A proline sits in a loop just ahead of a helix on SirA, a response regulator from Cystobacterineae, with nonpolar side chains beside it and charged ones farther out. This patch is the target site for an antibody Fv. All structures and outcomes here are computed, so each verdict on binding is a prediction from a modelled interface rather than a measurement.

Target sequence: MYEPTRHRVSAFLVDARGKACPAPIIELAKALRTHASVELWADDPAAWADLEAFGQATGHRIEWPADTQPILRAVIDRAERP

Starting Fv: VH: EVQLVESGGGLIQPGGSLRLSCSASEFDFSDYFFTWVRQAPGKGLEWVSIIFVEGWAKYADSVKGRFSISRDDSRNTLYLQMNSLRAEDTAVYYCARSEDDDDSDYADLSLDIWGQGTMVTVSS VL: QSALTQPPSASGSPGQSVTISCTGTRSDVGKLKYVSWYQQHPGKAPKLIISENGERASGVPARFSGSKSGNRASLTVSGLQTEDEADYYCSSRTNSPHLYVFGTGTKVTVL

Here is the predicted structure of the unmutated complex.
Amino acid sequence: MYEPTRHRVSAFLVDARGKACPAPIIELAKALRTHASVELWADDPAAWADLEAFGQATGHRIEWPADTQPILRAVIDRAERP
Amino acid sequence: EVQLVESGGGLIQPGGSLRLSCSASEFDFSDYFFTWVRQAPGKGLEWVSIIFVEGWAKYADSVKGRFSISRDDSRNTLYLQMNSLRAEDTAVYYCARSEDDDDSDYADLSLDIWGQGTMVTVSS
Amino acid sequence: QSALTQPPSASGSPGQSVTISCTGTRSDVGKLKYVSWYQQHPGKAPKLIISENGERASGVPARFSGSKSGNRASLTVSGLQTEDEADYYCSSRTNSPHLYVFGTGTKVTVL
Repeated sequence: MYEPTRHRVSAFLVDARGKACPAPIIELAKALRTHASVELWADDPAAWADLEAFGQATGHRIEWPADTQPILRAVIDRAERP
Repeated sequence: EVQLVESGGGLIQPGGSLRLSCSASEFDFSDYFFTWVRQAPGKGLEWVSIIFVEGWAKYADSVKGRFSISRDDSRNTLYLQMNSLRAEDTAVYYCARSEDDDDSDYADLSLDIWGQGTMVTVSS
Repeated sequence: QSALTQPPSASGSPGQSVTISCTGTRSDVGKLKYVSWYQQHPGKAPKLIISENGERASGVPARFSGSKSGNRASLTVSGLQTEDEADYYCSSRTNSPHLYVFGTGTKVTVL
């Protein structure tokens, strides 16, 4: 096992660097329709606040990056509700 | 023809509640974002709220905590729940749509189709 | 103060060019990257004229054009006609919390 302490299916990547909000979150939402787990990359400073609001609105789980970085790299897991 | 039709306006006392509806026809509701815009008599346009996808929405500061936007894609209908109404909420309320295009650096939020509006009057 | 300021009025005779400015007056409007323009005749709903990508909306005459630079956008009507008498609004996104905002509006009068 390459990383035995992390048993995640590879997340579908949404690379939204260079895209202004709200586009990164719109693309994330579309990907979550067909993928249970999505990794989002974004570099608009507003993306942190938008992602937090999106998670609160939808109930999706967000794994935030451990360190502050100029690029947001988060993993979002789709909530089980219909 | 592509159409948006607002309903639910009327006369209400301060502190009251109203729910506006916006019915869509002749297009796929699920392909669009929806916006409420209001216009007080003799005044300019004021953005109120937008709903994207999956219940994610944004609100103008003047209505946060009092208004709630929602959508029912199965009924091709947009809603605006307005609570704790004030005299300054008196306006014609328009619904409008914007195309959901994820192939660009930005979603195009231009409001390409508008309803004709429904009047809300908040007065004692 | 409104985040987008327009002159309250503009006028011209038929055939003249009229330009309407839209100026970002708050830091949260940024460089006006995403500007759209709307026309509203009295008693009617607004109608999209110029989209955020700078193109005319479907059915809009070629005499309408938009431009932008820095914190200023402009709508120009080249060859004003009587039916162009209306109110005009610009609209833009804000930087945070990415609110959609309308300009103060300009009443265009055809003399």

Binder residues carry H: for the heavy chain or L: for the light chain, and target residues have no prefix. Numbering runs sequentially along each chain and follows no antibody scheme.

The starting design is the first running best. Its H:F33, H:F52, H:W56 and H:L109 gather around the proline, P22, and nearby I26, while L:Y34 rests on A20. Salt bridges reach K30, R33 and D50.

Q: Round 1 makes H:K58N/H:D105N/L:R93G/L:N95I. H:K58 forms a salt bridge with D50, while H:D105 grazes K19 and A23, L:R93 grazes C21 and P22, and L:N95 grazes A46. Does this help or harm predicted binding?

A: It harms it greatly. The variant cannot be placed reliably on the target. Losing the D50 charge pair may contribute, but the mutations cannot be judged separately.

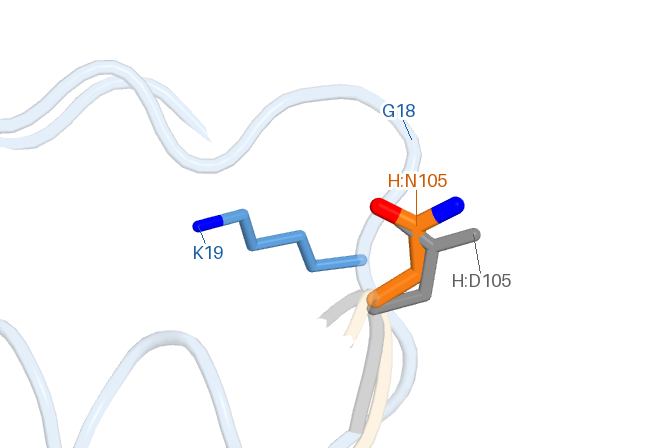
H:D105N near G18 and K19, with the old side chain gray, the new one orange and target residues blue. The close-ups each come from a single predicted structure, whose polar contacts are dashed; some don't hold up in repeat predictions, and the text doesn't count them.

Q: Round 2 makes H:D105Y alone, replacing the CDR-H3 aspartate that brushes K19 and A23. True or false: the variant is predicted to bind less tightly than the running best?

A: False; predicted binding is roughly equal. The tyrosine lies against G18 and K19, but the pose shifts, breaking the H:E54 bridge to R33 and the packing of H:W56 against D50. Gains and losses may cancel, and the mutation is not kept.

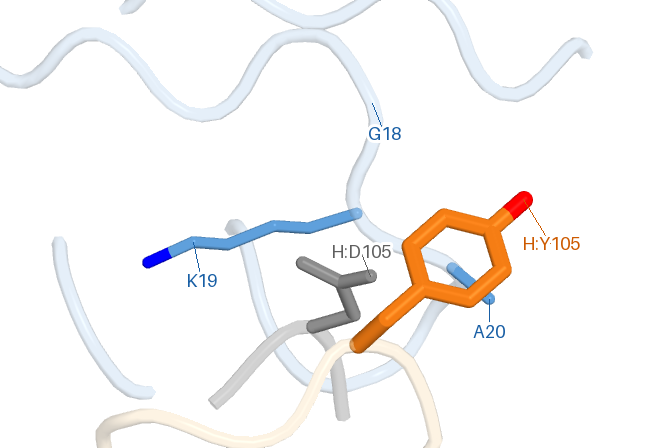
H:D105Y beside target G18, K19 and A20.

Q: Round 3 makes H:D100E/H:D101S/H:D105Y/H:L109D. H:D100 pairs with K30, H:D101 skims it, H:D105 skims K19 and A23, and H:L109 rests on P22. Is this a worse predicted binder than the running best?

A: No, it is predicted to bind about the same and is set aside. H:E100 keeps the K30 bridge and meets I26, while the other new residues make only glancing contact. H:F52 loses its packing with I26, and H:E54 and H:D102 lose their bridges. The longer glutamate may partly compensate.

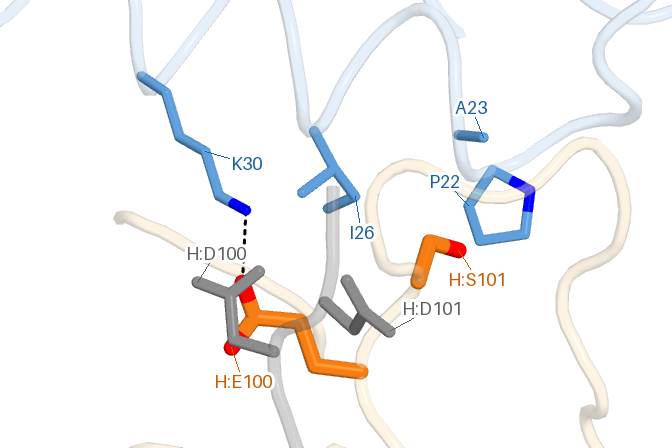
H:D100E/H:D101S with target P22, A23, I26 and K30.

Q: Round 4 makes H:V53G/H:E54F/H:K58R/L:Y34N. H:V53 brushes A29 and R33, H:E54 bridges to R33, H:K58 bridges to D50, and L:Y34 covers A20. Is binding expected to gain or suffer?

A: It is expected to suffer. H:F54 lies along A29, K30 and R33, and H:R58 keeps the D50 bridge, but H:G53 and L:N34 hold no lasting contact. The new packing probably fails to repay the lost charge pair and A20 contact.

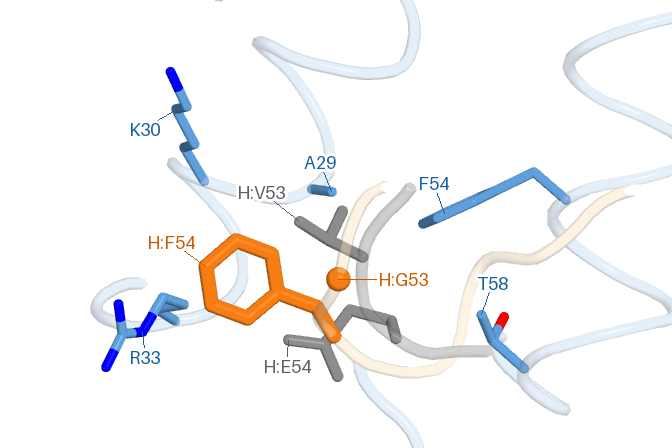
H:V53G/H:E54F with target A29, K30, R33, F54 and T58.

Q: Round 5 makes H:F52Q in CDR-H2, where the phenylalanine presses on P22 and I26. True or false: modelled binding is weaker than for the running best?

A: True, modelled binding is far weaker, and no dependable pose emerges. This lone mutation suggests that a flexible, polar amide cannot replace an aromatic ring against these nonpolar side chains.

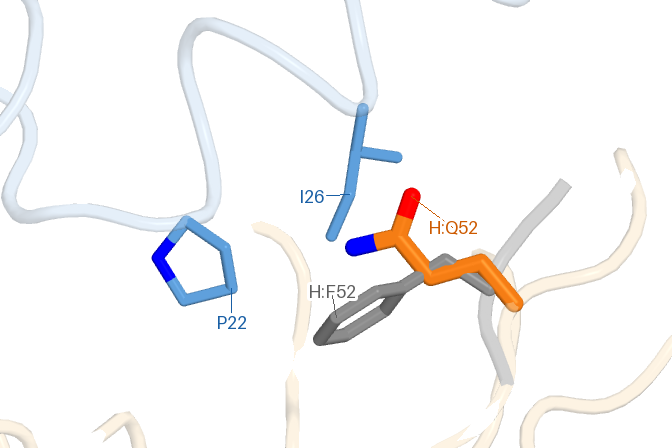
H:F52Q beside target P22 and I26.

Q: Round 6 makes H:E54S/H:L109V/L:R93V/L:H98Y. H:E54 pairs with R33, H:L109 sits on P22, L:R93 skims C21 and P22, and L:H98 has no regular contact. Is the variant predicted to bind worse than the running best?

A: Yes, the prediction is far worse. Its placement is too uncertain to describe contacts. Removing a salt bridge while shortening side chains around P22 is a plausible cause.

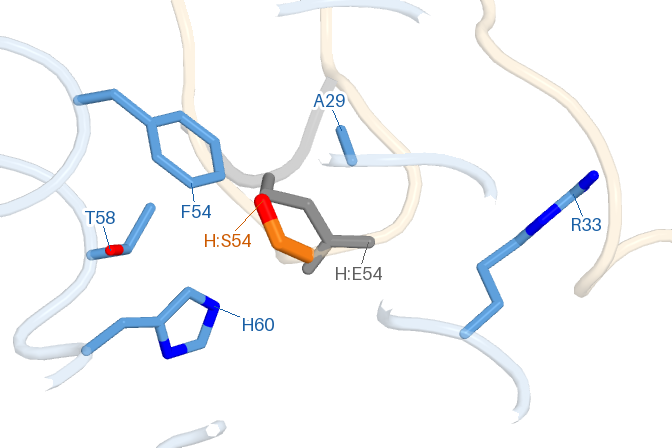
H:E54S among target A29, R33, F54, T58 and H60.

Q: Round 7 makes H:K58T/H:S104G/H:L109H/L:R93K. H:K58 pairs with D50, H:S104 has no stable contact, H:L109 meets P22, and L:R93 grazes C21 and P22. Does this help or harm computed binding?

A: It harms it, and the pose is unresolved. Threonine cannot form the D50 salt bridge, a loss shared with round 1, although the accompanying mutations cloud both cases.

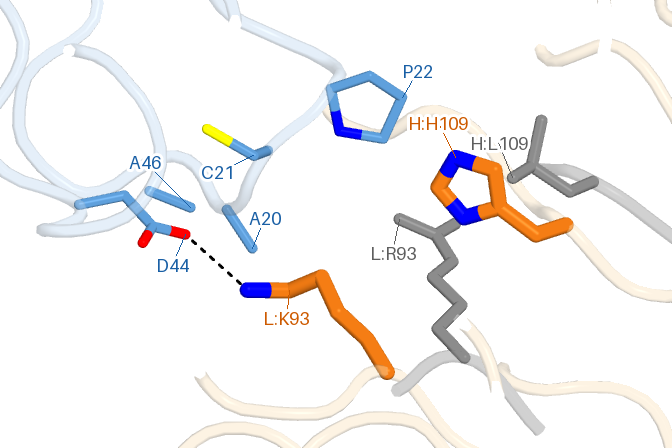
H:L109H/L:R93K with target A20, C21, P22, D44 and A46.

Q: Round 8 makes H:F33V/H:V53F/H:L109W/L:H98Y. H:F33 leans on I26, H:V53 brushes A29 and R33, H:L109 meets P22, and L:H98 lacks a steady partner. True or false: predicted binding falls below the running best?

A: True, it falls far below, with no trustworthy pose. Shrinking the side chain at I26 could leave a gap, while the larger rings elsewhere could crowd the interface.

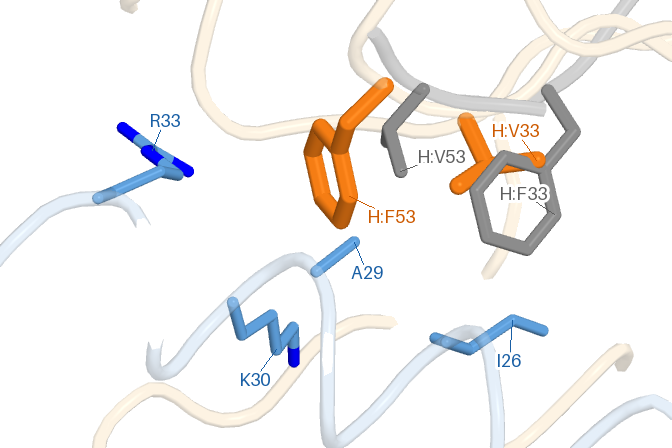
H:F33V/H:V53F with target I26, A29, K30 and R33.

Q: Round 9 makes H:W56Q, replacing the CDR-H2 tryptophan that spans P22, I25, D50 and F54. Is this expected to bind worse than the running best?

A: Yes, it is expected to bind far worse, and no reliable complex emerges. Glutamine probably lacks the broad, flat surface needed to cover the proline and the neighbouring helices together.

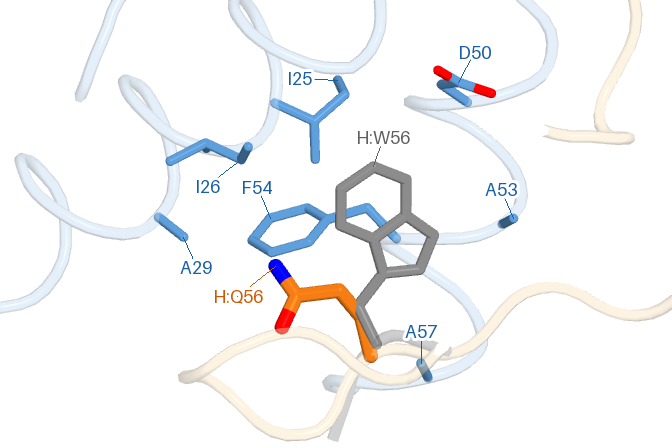
H:W56Q amid target residues including I25, I26, D50 and F54.

Q: Round 10 makes H:D102S/H:S104D/H:D105Y/H:Y106N. H:D102 lies against K30 in a salt bridge, H:S104 has no stable contact, H:D105 skims K19 and A23, and H:Y106 skims A23. Does predicted binding benefit or suffer?

A: Neither, really, so the starting design stays. H:S102 hydrogen-bonds to K30 and H:Y105 rests on K19, while H:D104 and H:N106 find no steady partner. The H:E54 bridge to R33 is lost. This stretch of CDR-H3 seems tolerant, perhaps because new contacts offset lost ones.

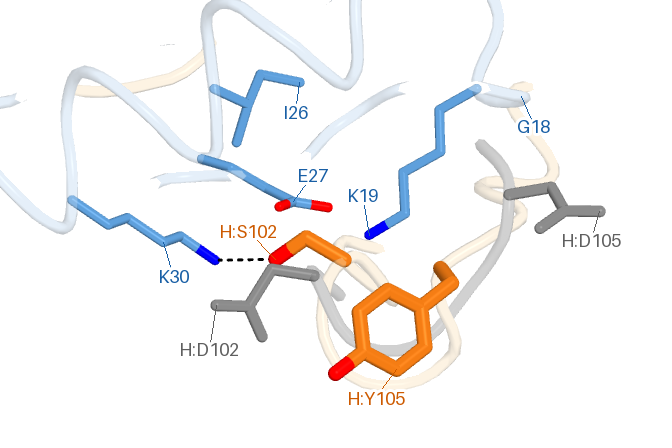
H:D102S/H:D105Y with target G18, K19, I26, E27 and K30.

Q: Round 11 makes H:F33V/H:V53Y/H:D105W/L:N95W. H:F33 rests on I26, while H:V53 brushes A29 and R33, H:D105 brushes K19 and A23, and L:N95 brushes A46. True or false: computed binding is looser than for the running best?

A: True, computed binding is far looser, and the new contacts cannot be assigned. As in round 8, H:F33V comes with a ring replacing H:V53, so either or both may be responsible.

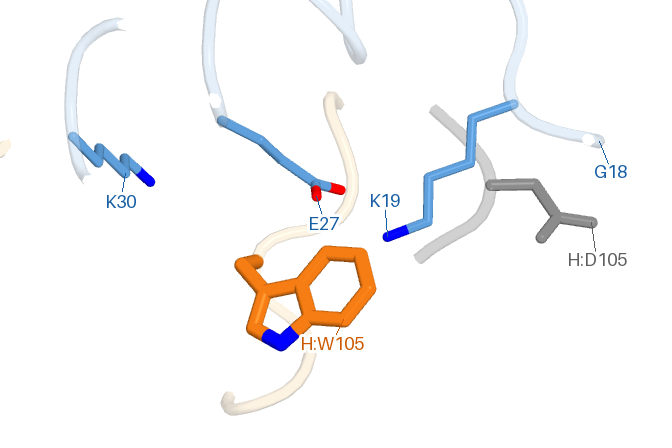
H:D105W, laid onto the earlier design's pose, with target G18, K19, E27 and K30.

Q: Round 12 makes L:R93Y in CDR-L3, where the arginine lightly touches C21 and P22. Is this a worse predicted binder than the running best?

A: No, predicted binding is about the same, and the mutation is not kept. The tyrosine settles against P22, but L:Y34 loses its packing on A20, apparently an even trade.

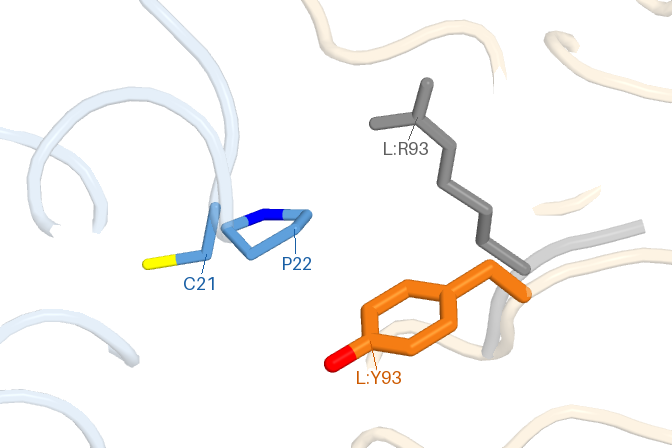
L:R93Y beside target C21 and P22.

Q: Round 13 makes H:F52W/H:E54Y/H:D100W/H:S104W. H:F52 covers P22 and I26, H:E54 pairs with R33, H:D100 pairs with K30, and H:S104 has no regular contact. Does this help or harm modelled binding?

A: It harms it severely, leaving no credible pose. Bulky rings replace the acids facing positive residues, and tryptophan may be too large for the space H:F52 fills. Neither explanation is tested alone.

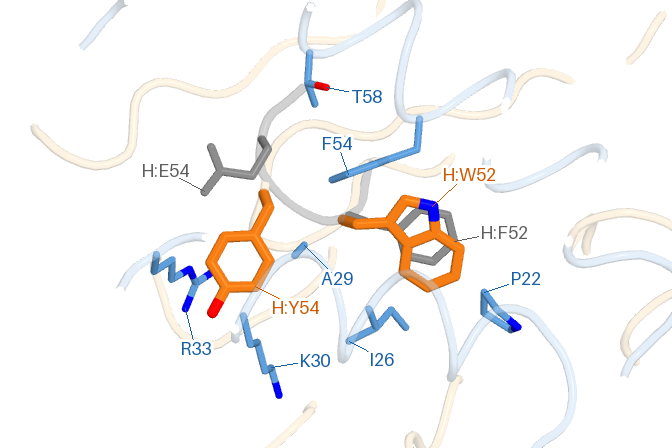
H:F52W/H:E54Y, laid onto the earlier design's pose, with target residues including P22, I26 and R33.

Q: Round 14 makes H:F52R/H:G55R/H:Y106F/L:R93N. H:F52 presses on P22 and I26, while H:G55 grazes A57, H:Y106 grazes A23, and L:R93 grazes C21 and P22. True or false: predicted binding is weaker than for the running best?

A: True, predicted binding is much weaker, and the pose is uncertain. Arginine probably suits the nonpolar patch poorly, as glutamine does in round 5, though the other mutations may add to the loss.

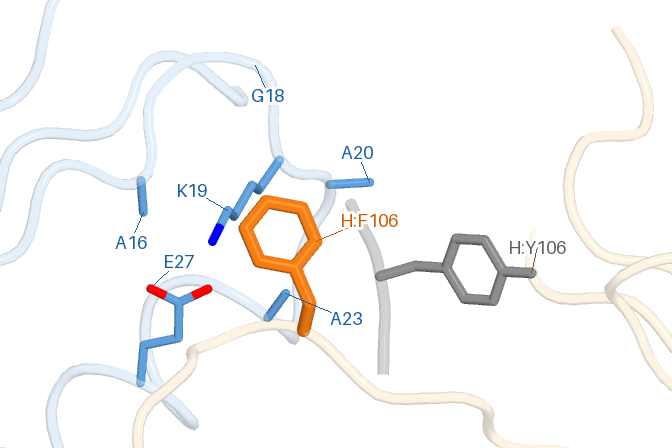
H:Y106F, laid onto the earlier design's pose, with target residues including K19, A20, A23 and E27.

Q: Round 15 makes H:S104I, replacing a CDR-H3 serine that has no lasting contact with the target. Is this expected to bind worse than the running best?

A: No, it is expected to bind better, and it becomes the running best. The isoleucine has no lasting contact in this model either, so contacts do not explain the gain. A branched side chain might influence the loop's shape.

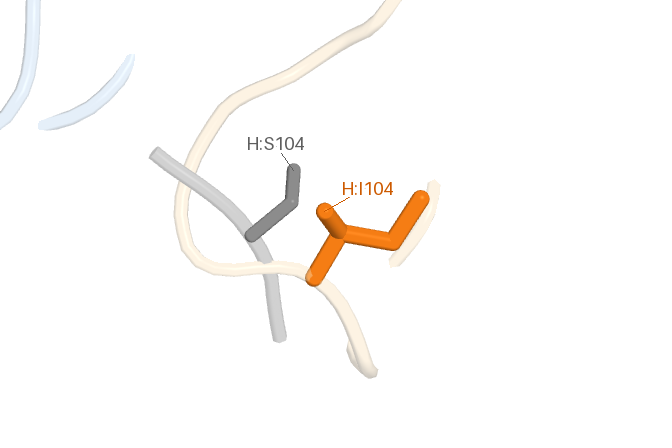
H:S104I, with no target residue close enough to be drawn.

Q: Round 16 adds L:N95D to the design carrying H:S104I, in which L:N95 has no steady partner. Does this help or harm predicted binding?

A: Neither, really. The aspartate only grazes A46, probably too lightly to matter, and the running best stays unchanged.

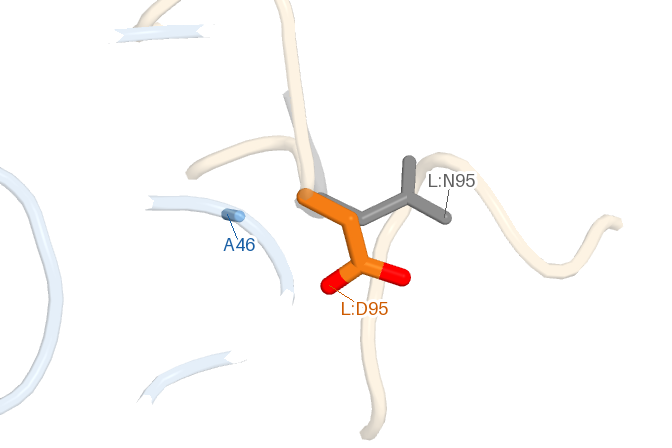
L:N95D near target A46.

Q: Round 17 adds H:D28T/H:A107V/L:N95D/L:L99P to the H:S104I design. H:A107 skims A23 and L:L99 skims P22, while H:D28 and L:N95 have no regular contact. True or false: the variant is predicted to bind less tightly than the running best?

A: False; it is predicted to bind far more tightly, and the whole set is kept. H:V107 nestles against A23 and I26, and L:P99 against P22. L:D95 grazes D44, and H:T28 has no steady partner. H:E54 gains packing with A29 and F54, as does H:K58 with D50, while H:D100 loses its K30 bridge. Closer nonpolar packing is a likely reason, but no single mutation can take the credit.

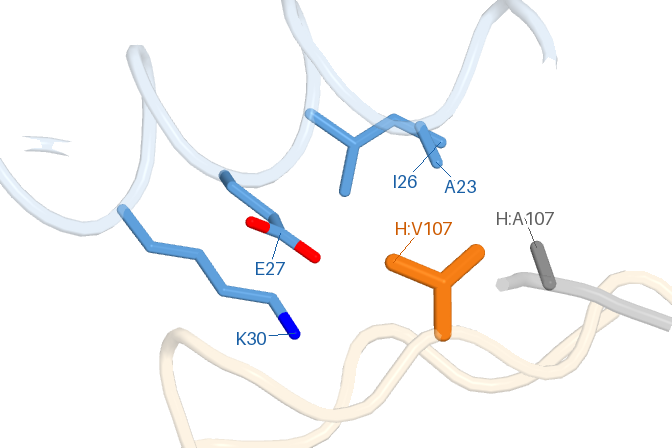
H:A107V with target A23, I26, E27 and K30.

The overall best design carries H:D28T/H:S104I/H:A107V/L:N95D/L:L99P and is predicted to bind far better than the start.

Final Fv: VH: EVQLVESGGGLIQPGGSLRLSCSASEFTFSDYFFTWVRQAPGKGLEWVSIIFVEGWAKYADSVKGRFSISRDDSRNTLYLQMNSLRAEDTAVYYCARSEDDDDIDYVDLSLDIWGQGTMVTVSS VL: QSALTQPPSASGSPGQSVTISCTGTRSDVGKLKYVSWYQQHPGKAPKLIISENGERASGVPARFSGSKSGNRASLTVSGLQTEDEADYYCSSRTDSPHPYVFGTGTKVTVL

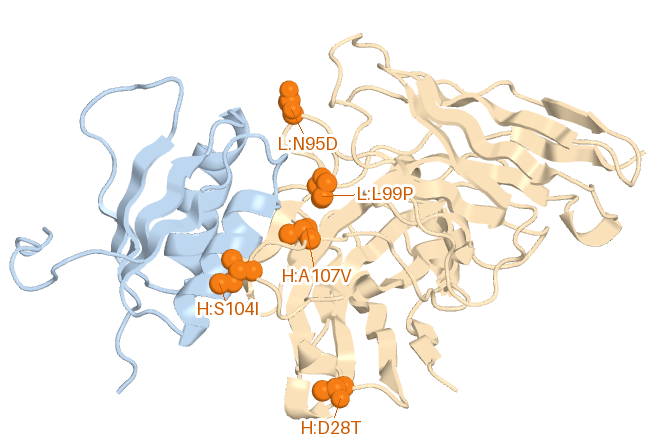
The whole final complex, with the target pale blue, the binder pale orange and side chains that differ from the start as orange spheres.

The final interface is modelled with confidence. Here H:I104 lies against F12, E27, K30 and A31, contacts not seen in round 15. H:D100 pairs with R33, and the backbone of CDR-H3 hydrogen-bonds to K30.

For this target, the predictions favor close nonpolar cover over P22 and I26. Aromatic H:F52 and H:W56 have the clearest support, since glutamine alone at either position is very costly. H:F33 appears useful too, though it changes only alongside other residues. Around this core, the best design uses modest nonpolar side chains: H:I104, which helps on its own, and H:V107 and L:P99, which arrive in a group. H:L109 adds cover, although one variant tolerates aspartate there.

At the rim, the predictions favor a positive side chain at H:K58 facing D50 and acids near R33, though individual bridges to R33 and K30 can be traded for other contacts. They argue against polar replacements for the core aromatics, and against adding several bulky rings at once.